# Designing a minibinder against a bacterial PD(D/E)XK endonuclease domain protein

The target is a bacterial protein containing a PD(D/E)XK endonuclease domain. The site on it is made largely of loops, with a helix near the start of the chain alongside them.

Target sequence: MAVGGGGKIMSSNKSTERQLTGMAGEFLVAGKLFKLGYQVSITLGNAKSIDLYVSFGDSDSRPLCVQVKTLRKPNCFLIRQEDIKEDHIYVFVMLWDISKQEDYYIITGKEIMQNRDHFFGGSYWHEKPSNMPAINLGPLKDGGYKDRWDIFEEMLKSSGA

The starting binder is a helical miniprotein of 93 residues: MSKAQKKIKKLMARLAAKILKAKNKAEMREIMEDIYKELYQEKAKITDPSDLFFVAEAIEMVEDFYQEARNPDVSDSEIRDNVVEEVEEFLNS

Folding the sequences together gives this model.
Amino acid sequence: MAVGGGGKIMSSNKSTERQLTGMAGEFLVAGKLFKLGYQVSITLGNAKSIDLYVSFGDSDSRPLCVQVKTLRKPNCFLIRQEDIKEDHIYVFVMLWDISKQEDYYIITGKEIMQNRDHFFGGSYWHEKPSNMPAINLGPLKDGGYKDRWDIFEEMLKSSGA
Amino acid sequence: MSKAQKKIKKLMARLAAKILKAKNKAEMREIMEDIYKELYQEKAKITDPSDLFFVAEAIEMVEDFYQEARNPDVSDSEIRDNVVEEVEEFLNS
Repeated sequence: MAVGGGGKIMSSNKSTERQLTGMAGEFLVAGKLFKLGYQVSITLGNAKSIDLYVSFGDSDSRPLCVQVKTLRKPNCFLIRQEDIKEDHIYVFVMLWDISKQEDYYIITGKEIMQNRDHFFGGSYWHEKPSNMPAINLGPLKDGGYKDRWDIFEEMLKSSGA
Repeated sequence: MSKAQKKIKKLMARLAAKILKAKNKAEMREIMEDIYKELYQEKAKITDPSDLFFVAEAIEMVEDFYQEARNPDVSDSEIRDNVVEEVEEFLNS
């Protein structure tokens, strides 16, 4: 009858969709940074924690570490507190239909952790901590984090000093 | 199949079984949060790249289920169907 090999099918259609969503976000952010004149290295492979390394391209500066989180629909961005690195830049992407421009919200791990109640909600930190904490889209939209592309130059200049 | 992958599959099977019995989305979210914690505990023990990819896929599946369970436009039955379908495919991988 039908040829079925147990264990040969790695992923579902939804697993492929997840991979495409993540890759789309990473490449779009990289494309924006290339357009702005940065050197960008995209990490490939499994279980990576850093999605992009960003620099001026000179040999003396330490690259910035960038993590990209992407959603196709308005929701919250799942991110664990222990995974937040204060010196990393987080780019949160709303990946819209092909006819629409993406929304990019750019914030440092330090900024997230200094305002945890605002981004995660006060009850997460004070009442019943969740094992699946999430950054709400509202605080990102309302806080002036949209299209903060100038932060990359600012941070590269300060890390190189 | 590695020892790590067998353990991850066992966790995902337990997720599906519990979600089928969950009374509402709040209970579903609690189940998902518990399994998520256990998946990260297992990830911390893994160094093999193939096993890391495997656990990362399971983690992403639970994240998607959780987003559905937070979405008022997604019904309880729809979540149960999605969880059963995706976990069955994952277990057969």

On the target, the helix carries Lys14, Ser15, Arg18 and Gln19. The other landmarks are the loop at Asn46 and Ala47, the stretch from Lys73 to Arg80, and the loop around Met132. All structures and binding outcomes described here are computed predictions, not laboratory measurements.

## The target's Asn46 loop and Lys73

Trial 1. Phe53, on binder helix 3, rests against target Asn46. What happens when Phe53→Tyr adds a hydroxyl to the ring?

Result: Predicted binding is essentially unchanged, and the starting design stays. The ring still meets Asn46, and Tyr53 adds a hydrogen bond to target Gln19. That bond may simply replace ones both groups could make with water.

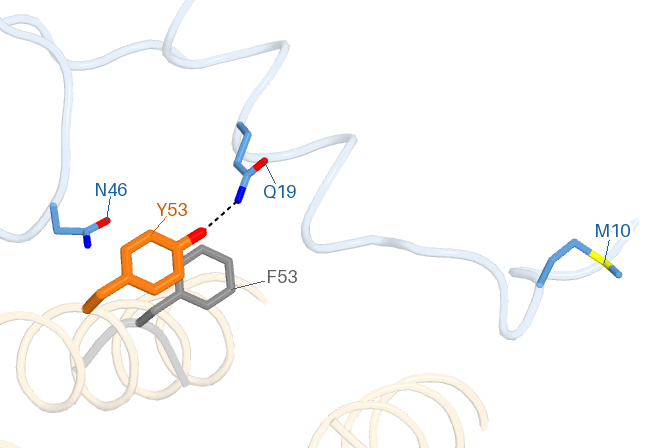
Phe53→Tyr beside target Met10, Gln19 and Asn46, with the old side chain in gray, the new one in orange and target residues in blue. In every panel, a dashed line is a polar contact in that particular model; the text follows the consensus of the predictions, so the two can differ.

Trial 2. A helical turn away, binder Ala56 has no consistent contact with the target. How does Phe53→Tyr/Ala56→Phe compare with the start?

Result: It ranks about the same and is set aside. Tyr53 again bonds to target Gln19, and Phe56 settles against target Ala47. Extra contact alone does not guarantee a better design.

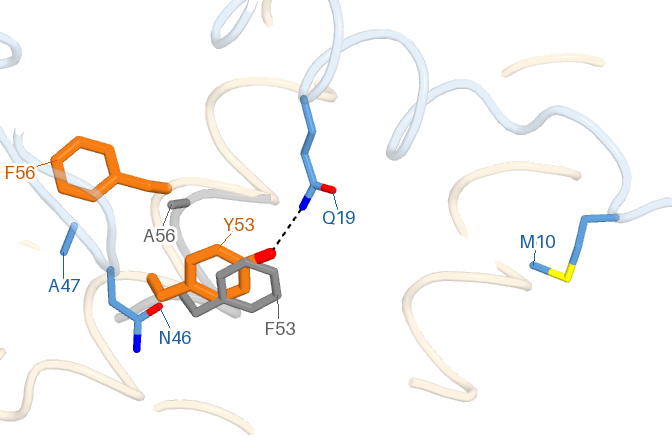
Phe53→Tyr/Ala56→Phe with target Gln19, Asn46 and Ala47.

Trial 3. Binder Glu60 only grazes target Arg18, and Asn71, in the loop after helix 3, has no regular partner. What does Glu60→Asp/Asn71→Asp do?

Result: The pair ranks better and becomes the best design so far. Asp71 forms a salt bridge with target Lys73, while Asp60 remains at the fringe of Arg18. Binder Arg70 gains a hydrogen bond to target Asn136, and binder Gln67 now bonds to target Asn75 through backbone. The new charge pair is a plausible cause, though neither substitution is tested alone.

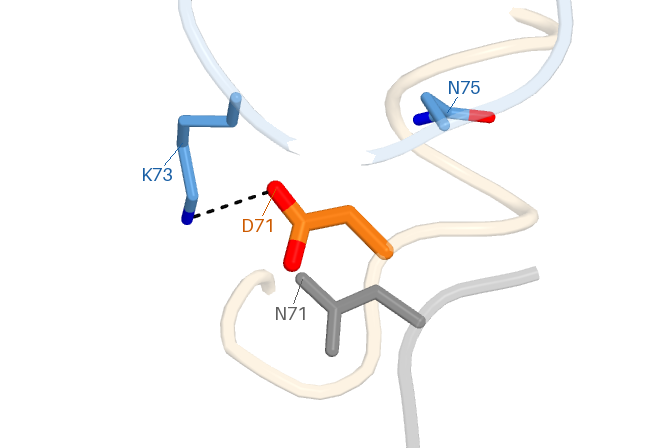
Asn71→Asp with target Lys73 and Asn75.

Trial 4. Binder Asp34 brushes target Asn131, and binder Phe53 still lies on target Asn46. How do two small polar residues fare in Asp34→Thr/Phe53→Asn?

Result: The prediction is about level, so neither is kept. Thr34 has no lasting target contact. Asn53 stays against Asn46 and hydrogen-bonds to the backbone of target Ala47, which suggests that position 53 can manage without a ring.

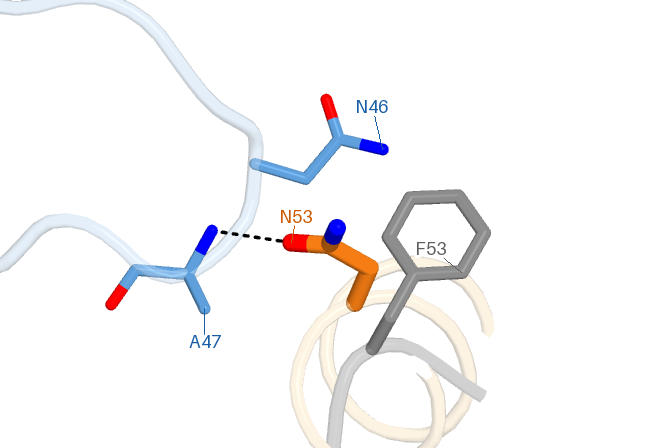
Phe53→Asn with target Asn46 and Ala47.

## Around target Leu78, Arg80 and Met132

Trial 5. Binder Gln67 lies against target Asn75 and Leu78, with a backbone hydrogen bond to Asn75 and a bond to the backbone of target Cys76. What follows from the nonpolar substitution Gln67→Leu?

Result: Predicted binding is improved, and Leu67 is carried forward. It gives up the Cys76 bond but keeps the other contacts, and farther off binder Phe53 gains a backbone hydrogen bond to target Asn46. Leucine probably suits the greasy Leu78 side chain, and it costs less to remove from water than an amide does.

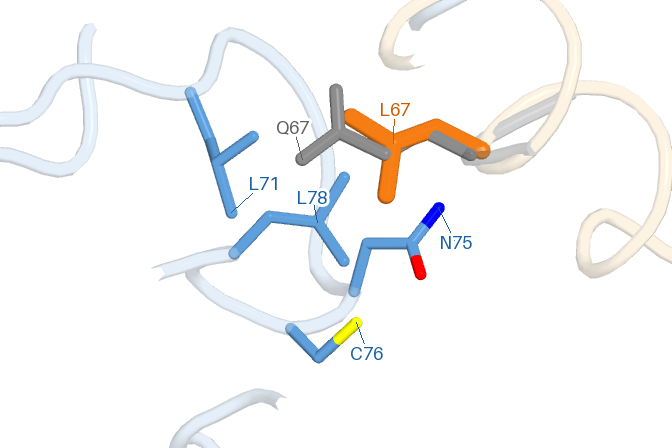
Gln67→Leu among target Leu71, Asn75, Cys76 and Leu78.

Trial 6. Tyr40, on binder helix 2, leans on target Arg80. What is the effect of a larger ring system, Tyr40→Trp?

Result: The design ranks about the same, and Tyr40 stays. Tryptophan also lies against Arg80, so either flat ring seems to serve. Elsewhere, binder Glu57 gains a salt bridge to target Arg18, while Phe53 loses its backbone bond to target Asn46.

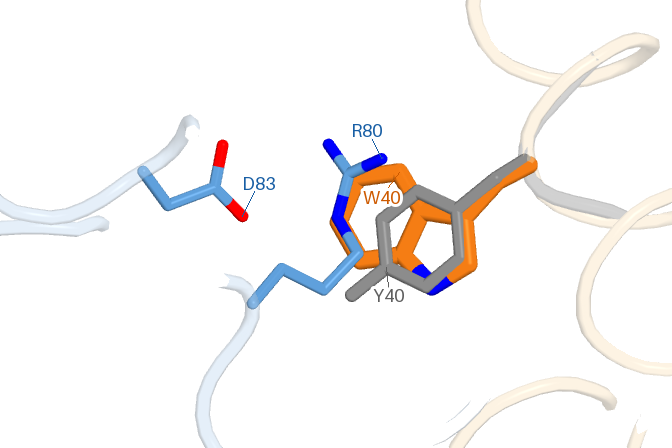
Tyr40→Trp with target Arg80 and Asp83.

Trial 7. Binder Tyr66 touches both Leu78 and Met132 of the target. How does the long, charged side chain of Tyr66→Lys do here?

Result: It ranks far worse and is dropped. The binder can no longer be placed reliably, so there are no new contacts to read. A likely reason is that a flexible, charged group cannot stand in for a broad ring against two nonpolar side chains.

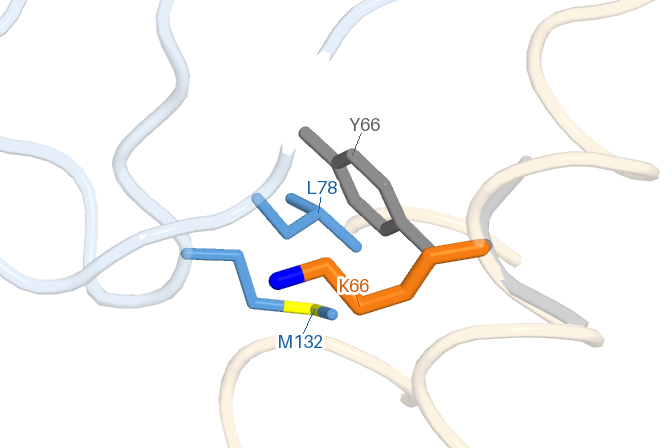
Tyr66→Lys, overlaid on the earlier design's pose, with target Leu78 and Met132.

Trial 8. Binder Tyr40 meets target Arg80, binder Glu63 meets target Leu78, and binder Leu67 spans target Asn75 and Leu78. What about Tyr40→Trp/Glu63→Asp/Leu67→Glu?

Result: This comes out far behind in the prediction, with no dependable binding geometry, and is discarded. Trp40 is tolerated alone, so suspicion falls on the other two. Shortening residue 63 and charging residue 67 could each spoil the packing around Leu78.

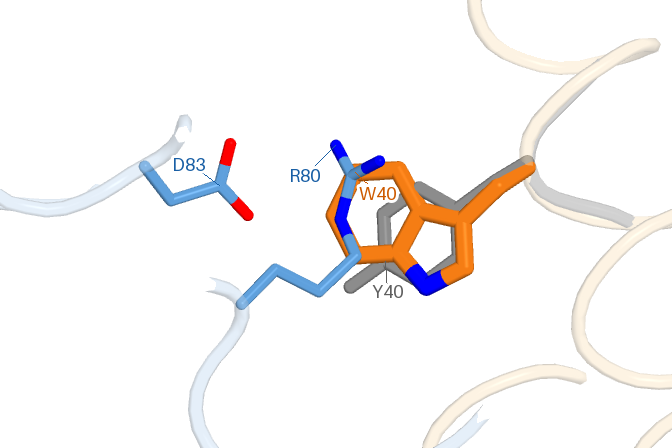
Tyr40→Trp, one of this trial's substitutions, near target Arg80 and Asp83.

Trial 9. Binder Lys37 lies along target Asn131. What does removing its charge with Lys37→Leu do?

Result: Predicted binding is about the same, and Lys37 remains. Leucine touches Asn131 too, suggesting that this contact does not depend on the charge.

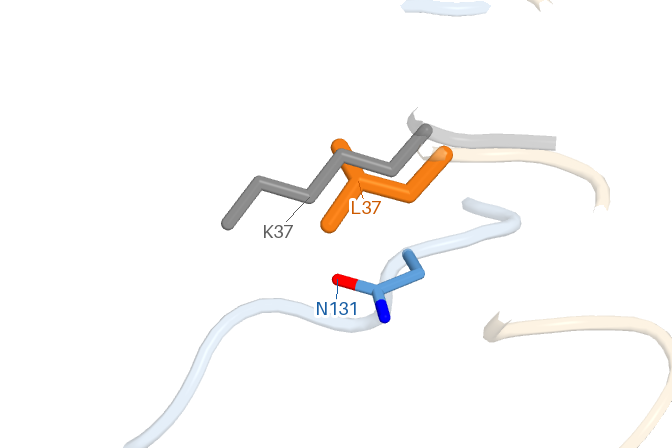
Lys37→Leu beside target Asn131.

## Across the site, from target Arg18 to Asn131

Trial 10. On binder helix 3, Glu57 skims target Asn46, while Met61 and Asp64 both contact target Arg18, Asp64 with a salt bridge. Tyr66 covers target Leu78 and Met132. Where does Glu57→Met/Met61→Arg/Asp64→Tyr/Tyr66→Phe land?

Result: It ranks worse and is not adopted. Tyr64 touches Arg18 without the salt bridge, and Arg61 brings a positive charge close to that same arginine. Met57 finds no stable partner, and contacts from binder Phe53 to target Asn46 and binder Glu86's packing against target Lys14 are lost, although binder Glu33 gains a hydrogen bond to target Ser130. Phe66 keeps both of tyrosine's partners, so the changed charges near Arg18 are a likelier cause, though unproven.

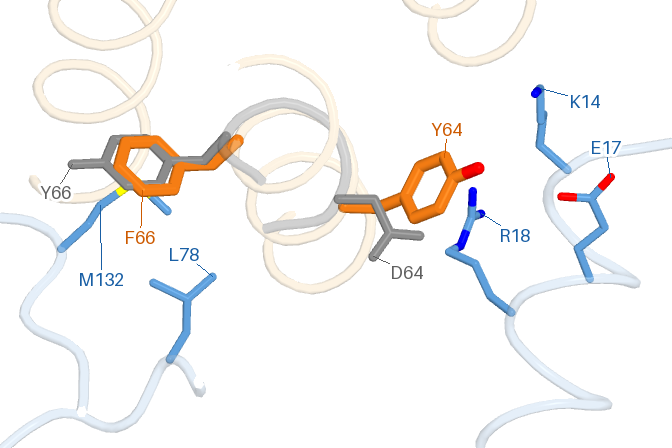
Tyr66→Phe and Asp64→Tyr with target Lys14, Arg18, Leu78 and Met132.

Trial 11. Binder Asp34, Leu52 and Glu57 make only glancing contact with target Asn131, Ala47 and Asn46, respectively, while Tyr66 sits on target Leu78 and Met132. What comes of Asp34→Tyr/Leu52→Trp/Glu57→Leu/Tyr66→Met?

Result: Predicted binding is greatly reduced, no trustworthy arrangement emerges, and the variant is dropped. Losing the ring at 66 would fit the lysine trial, but the other substitutions may share the blame.

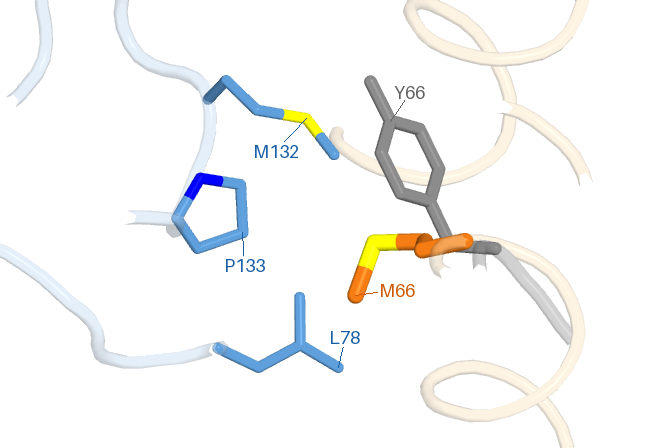
Tyr66→Met with target Leu78, Met132 and Pro133.

Trial 12. Binder Lys37 contacts target Asn131, Tyr40 contacts target Arg80, and Leu67 contacts target Asn75 and Leu78. How does Lys37→His/Tyr40→Lys/Leu67→Tyr rank?

Result: Far worse, leaving the best design so far as it is. The binder's position becomes too uncertain to assign contacts. Lys40 may be repelled by Arg80, and tyrosine may be too bulky at 67, but the trial cannot separate these effects.

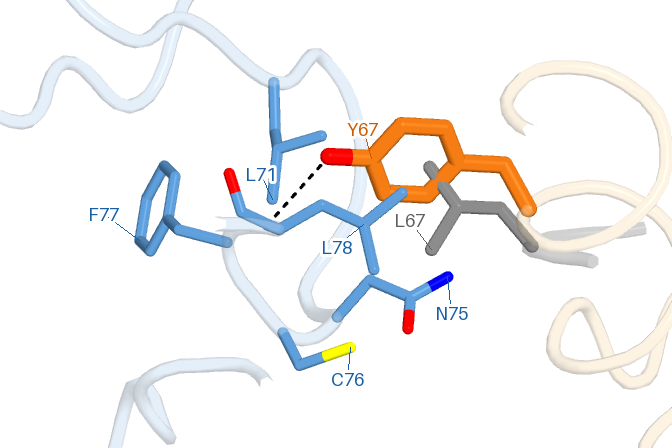
Leu67→Tyr with target Asn75, Cys76, Phe77 and Leu78.

Trial 13. Binder Met12 and Glu30 have no settled target contacts, while Tyr40 and Phe53 meet target Arg80 and Asn46, respectively. What happens with Met12→Ala/Glu30→Asp/Tyr40→Trp/Phe53→Tyr?

Result: The design comes out ahead in the prediction, and all four substitutions are kept. The new rings retain the old partners, Ala12 stays off the interface, and Asp30 just reaches target Lys128. Binder Glu33 gains packing and a hydrogen bond with target Ser130, plus a backbone bond to target Asn131. Each ring substitution made little difference alone, so the combination may work by seating helix 2 better against this loop.

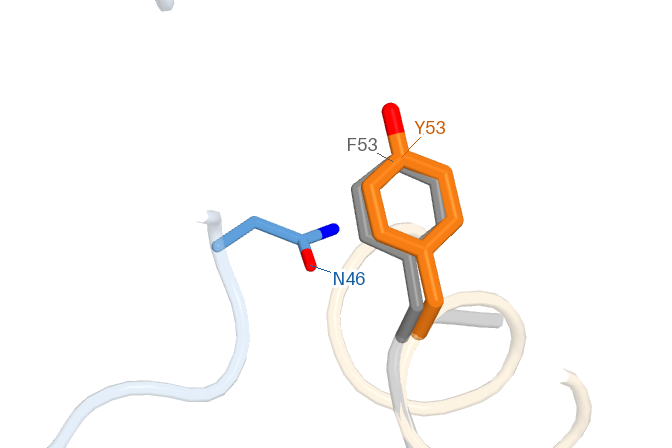
Phe53→Tyr beside target Asn46.

Trial 14. Binder Ile31 makes no regular target contact, Ala56 now touches target Asn46, and binder Asp73 forms a salt bridge with target Lys73. What does Ile31→Val/Ala56→Gln/Asp73→Glu bring?

Result: It ranks better and becomes the best design so far. Gln56 reaches both Asn46 and Ala47 of the target, Glu73 preserves the salt bridge, and Val31 still lacks a target partner. Binder Tyr36 also gains contact with target Asn131. Fuller coverage of the Asn46 loop may help, but Phe56 reached Ala47 earlier without benefit, and the credit belongs to the set.

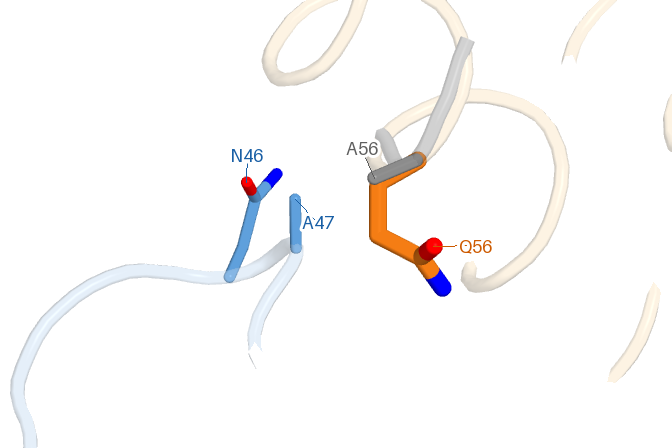
Ala56→Gln with target Asn46 and Ala47.

## Polar contacts at target Ser15, Lys73 and Asn136

Trial 15. Binder Glu57 now hydrogen-bonds to target Ser15 and Asn46. Binder Arg70 rests on target Cys76 and bonds to target Asn136. How does Glu57→Ala/Arg70→Tyr compare?

Result: Predicted binding is reduced, and the pair is rejected. Ala57 hardly reaches Asn46, and Tyr70 only brushes target Asn75. Lost hydrogen bonds are a reasonable explanation, though this trial alone cannot say at which position they matter.

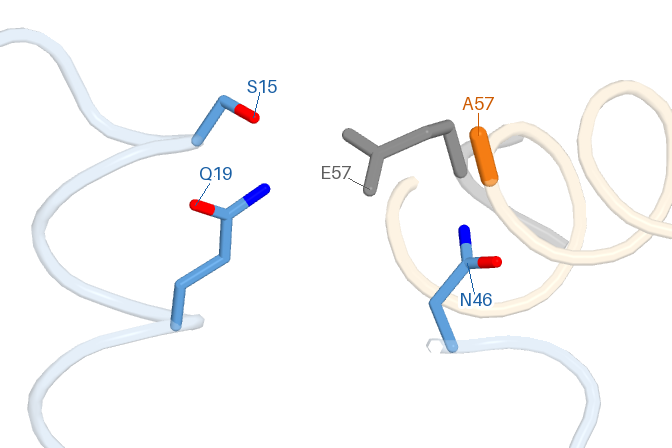
Glu57→Ala with target Ser15, Gln19 and Asn46.

Trial 16. Take binder Arg70 again, with its contacts to target Cys76 and Asn136, together with binder Glu73, paired with target Lys73. What if both become neutral through Arg70→Gln/Glu73→Gln?

Result: The ranking is essentially unchanged, and neither is kept. Gln70 only grazes target Asn75 and Cys76, and Gln73 loses contact. The original interactions therefore look dispensable. That points to Ala57 in the previous trial, unless tyrosine at 70 carries a cost of its own.

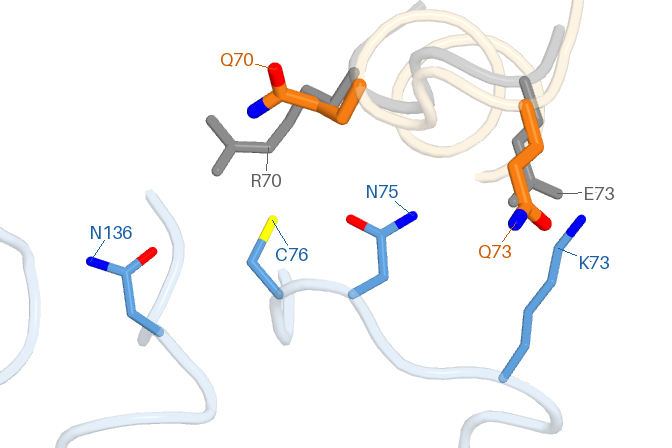
Arg70→Gln/Glu73→Gln with target Lys73, Asn75, Cys76 and Asn136.

## The target loop from Ser130 to Met132

Trial 17. Binder Glu33 hydrogen-bonds to target Ser130 and Asn131 and lies against Ser130 and Met132. Binder Tyr36 touches target Arg80, Asn131 and Met132. What does the less polar pair Glu33→Ile/Tyr36→Phe do?

Result: It falls far behind in the prediction and is discarded. Ile33 touches Asn131 and Met132 without hydrogen bonds, and Phe36 keeps only Met132. The binder shifts, gaining a salt bridge from its Glu68 to target Lys14 but losing some contacts with target Asn131 and Asn46. The removed polar groups probably help hold the binder in register.

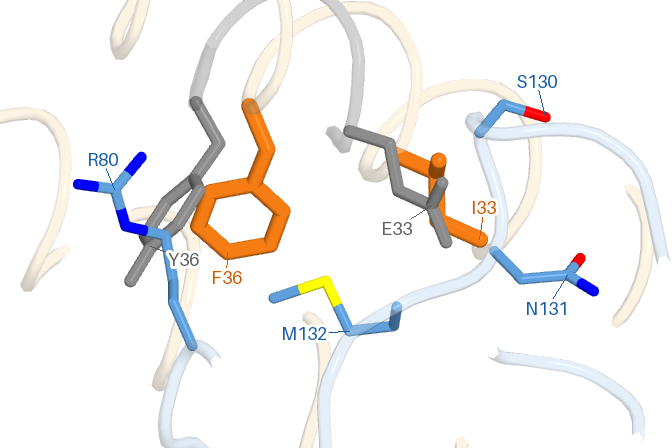
Glu33→Ile/Tyr36→Phe with target Arg80, Ser130, Asn131 and Met132.

Trial 18. Binder Tyr66 still bridges target Leu78 and Met132. How does a branched nonpolar side chain, Tyr66→Ile, fare?

Result: It ranks far worse, so Tyr66 stays. Ile66 keeps Leu78 and meets target Trp125 but loses Met132. Binder Glu33 loses its bond to target Ser130 and a backbone bond to target Asn131, and binder Tyr36 trades Asn131 for target Pro133. Being nonpolar is apparently not enough, and the ring's reach and shape seem to support the fit along this loop.

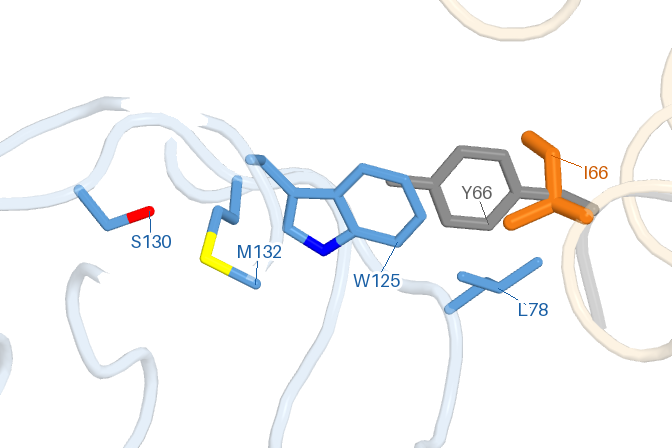
Tyr66→Ile with target Leu78, Trp125, Ser130 and Met132.

## The interface as a whole

The best design overall comes from trial 14 and ranks far better than the start, with a confidently predicted interface. It carries Met12→Ala/Glu30→Asp/Ile31→Val/Tyr40→Trp/Phe53→Tyr/Ala56→Gln/Glu60→Asp/Gln67→Leu/Asn71→Asp/Asp73→Glu.

Final sequence: MSKAQKKIKKLAARLAAKILKAKNKAEMRDVMEDIYKELWQEKAKITDPSDLYFVQEAIDMVEDFYLEARDPEVSDSEIRDNVVEEVEEFLNS

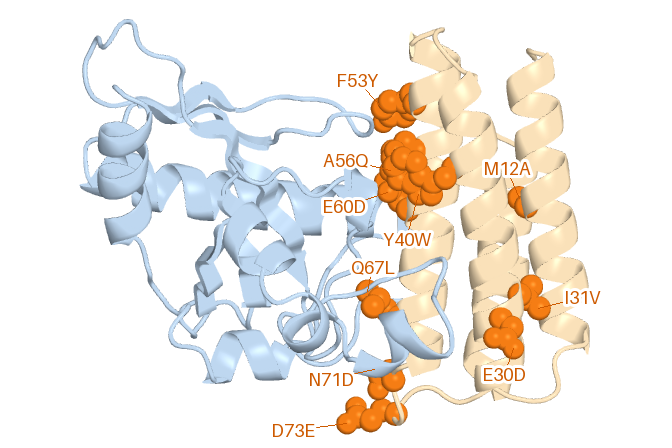
The final complex, with the target in pale blue, the binder in pale orange and side chains that differ from the start as orange spheres.

The predictions favor a binder that covers target Leu78 and Met132, with tyrosine at binder position 66 and leucine at 67, both supported by single substitutions. Around that core, the evidence comes from grouped substitutions. It favors binder Glu33 and Tyr36 against the target's Ser130 to Met132 loop, Glu57 bonding to target Ser15 and Asn46, and acidic residues at 64 and 71 facing target Arg18 and Lys73. Gln56 also belongs to a favored set.

Other binder positions allow some freedom: tyrosine or tryptophan at 40, lysine or leucine at 37, an aromatic ring or asparagine at 53, and glutamine at 70 and 73. The predictions argue most directly against lysine or isoleucine at 66. With less certainty about the individual cause, they also disfavor stripping the polar groups from 33 and 36, putting glutamate or tyrosine at 67, and placing positive charge opposite target Arg18 or Arg80.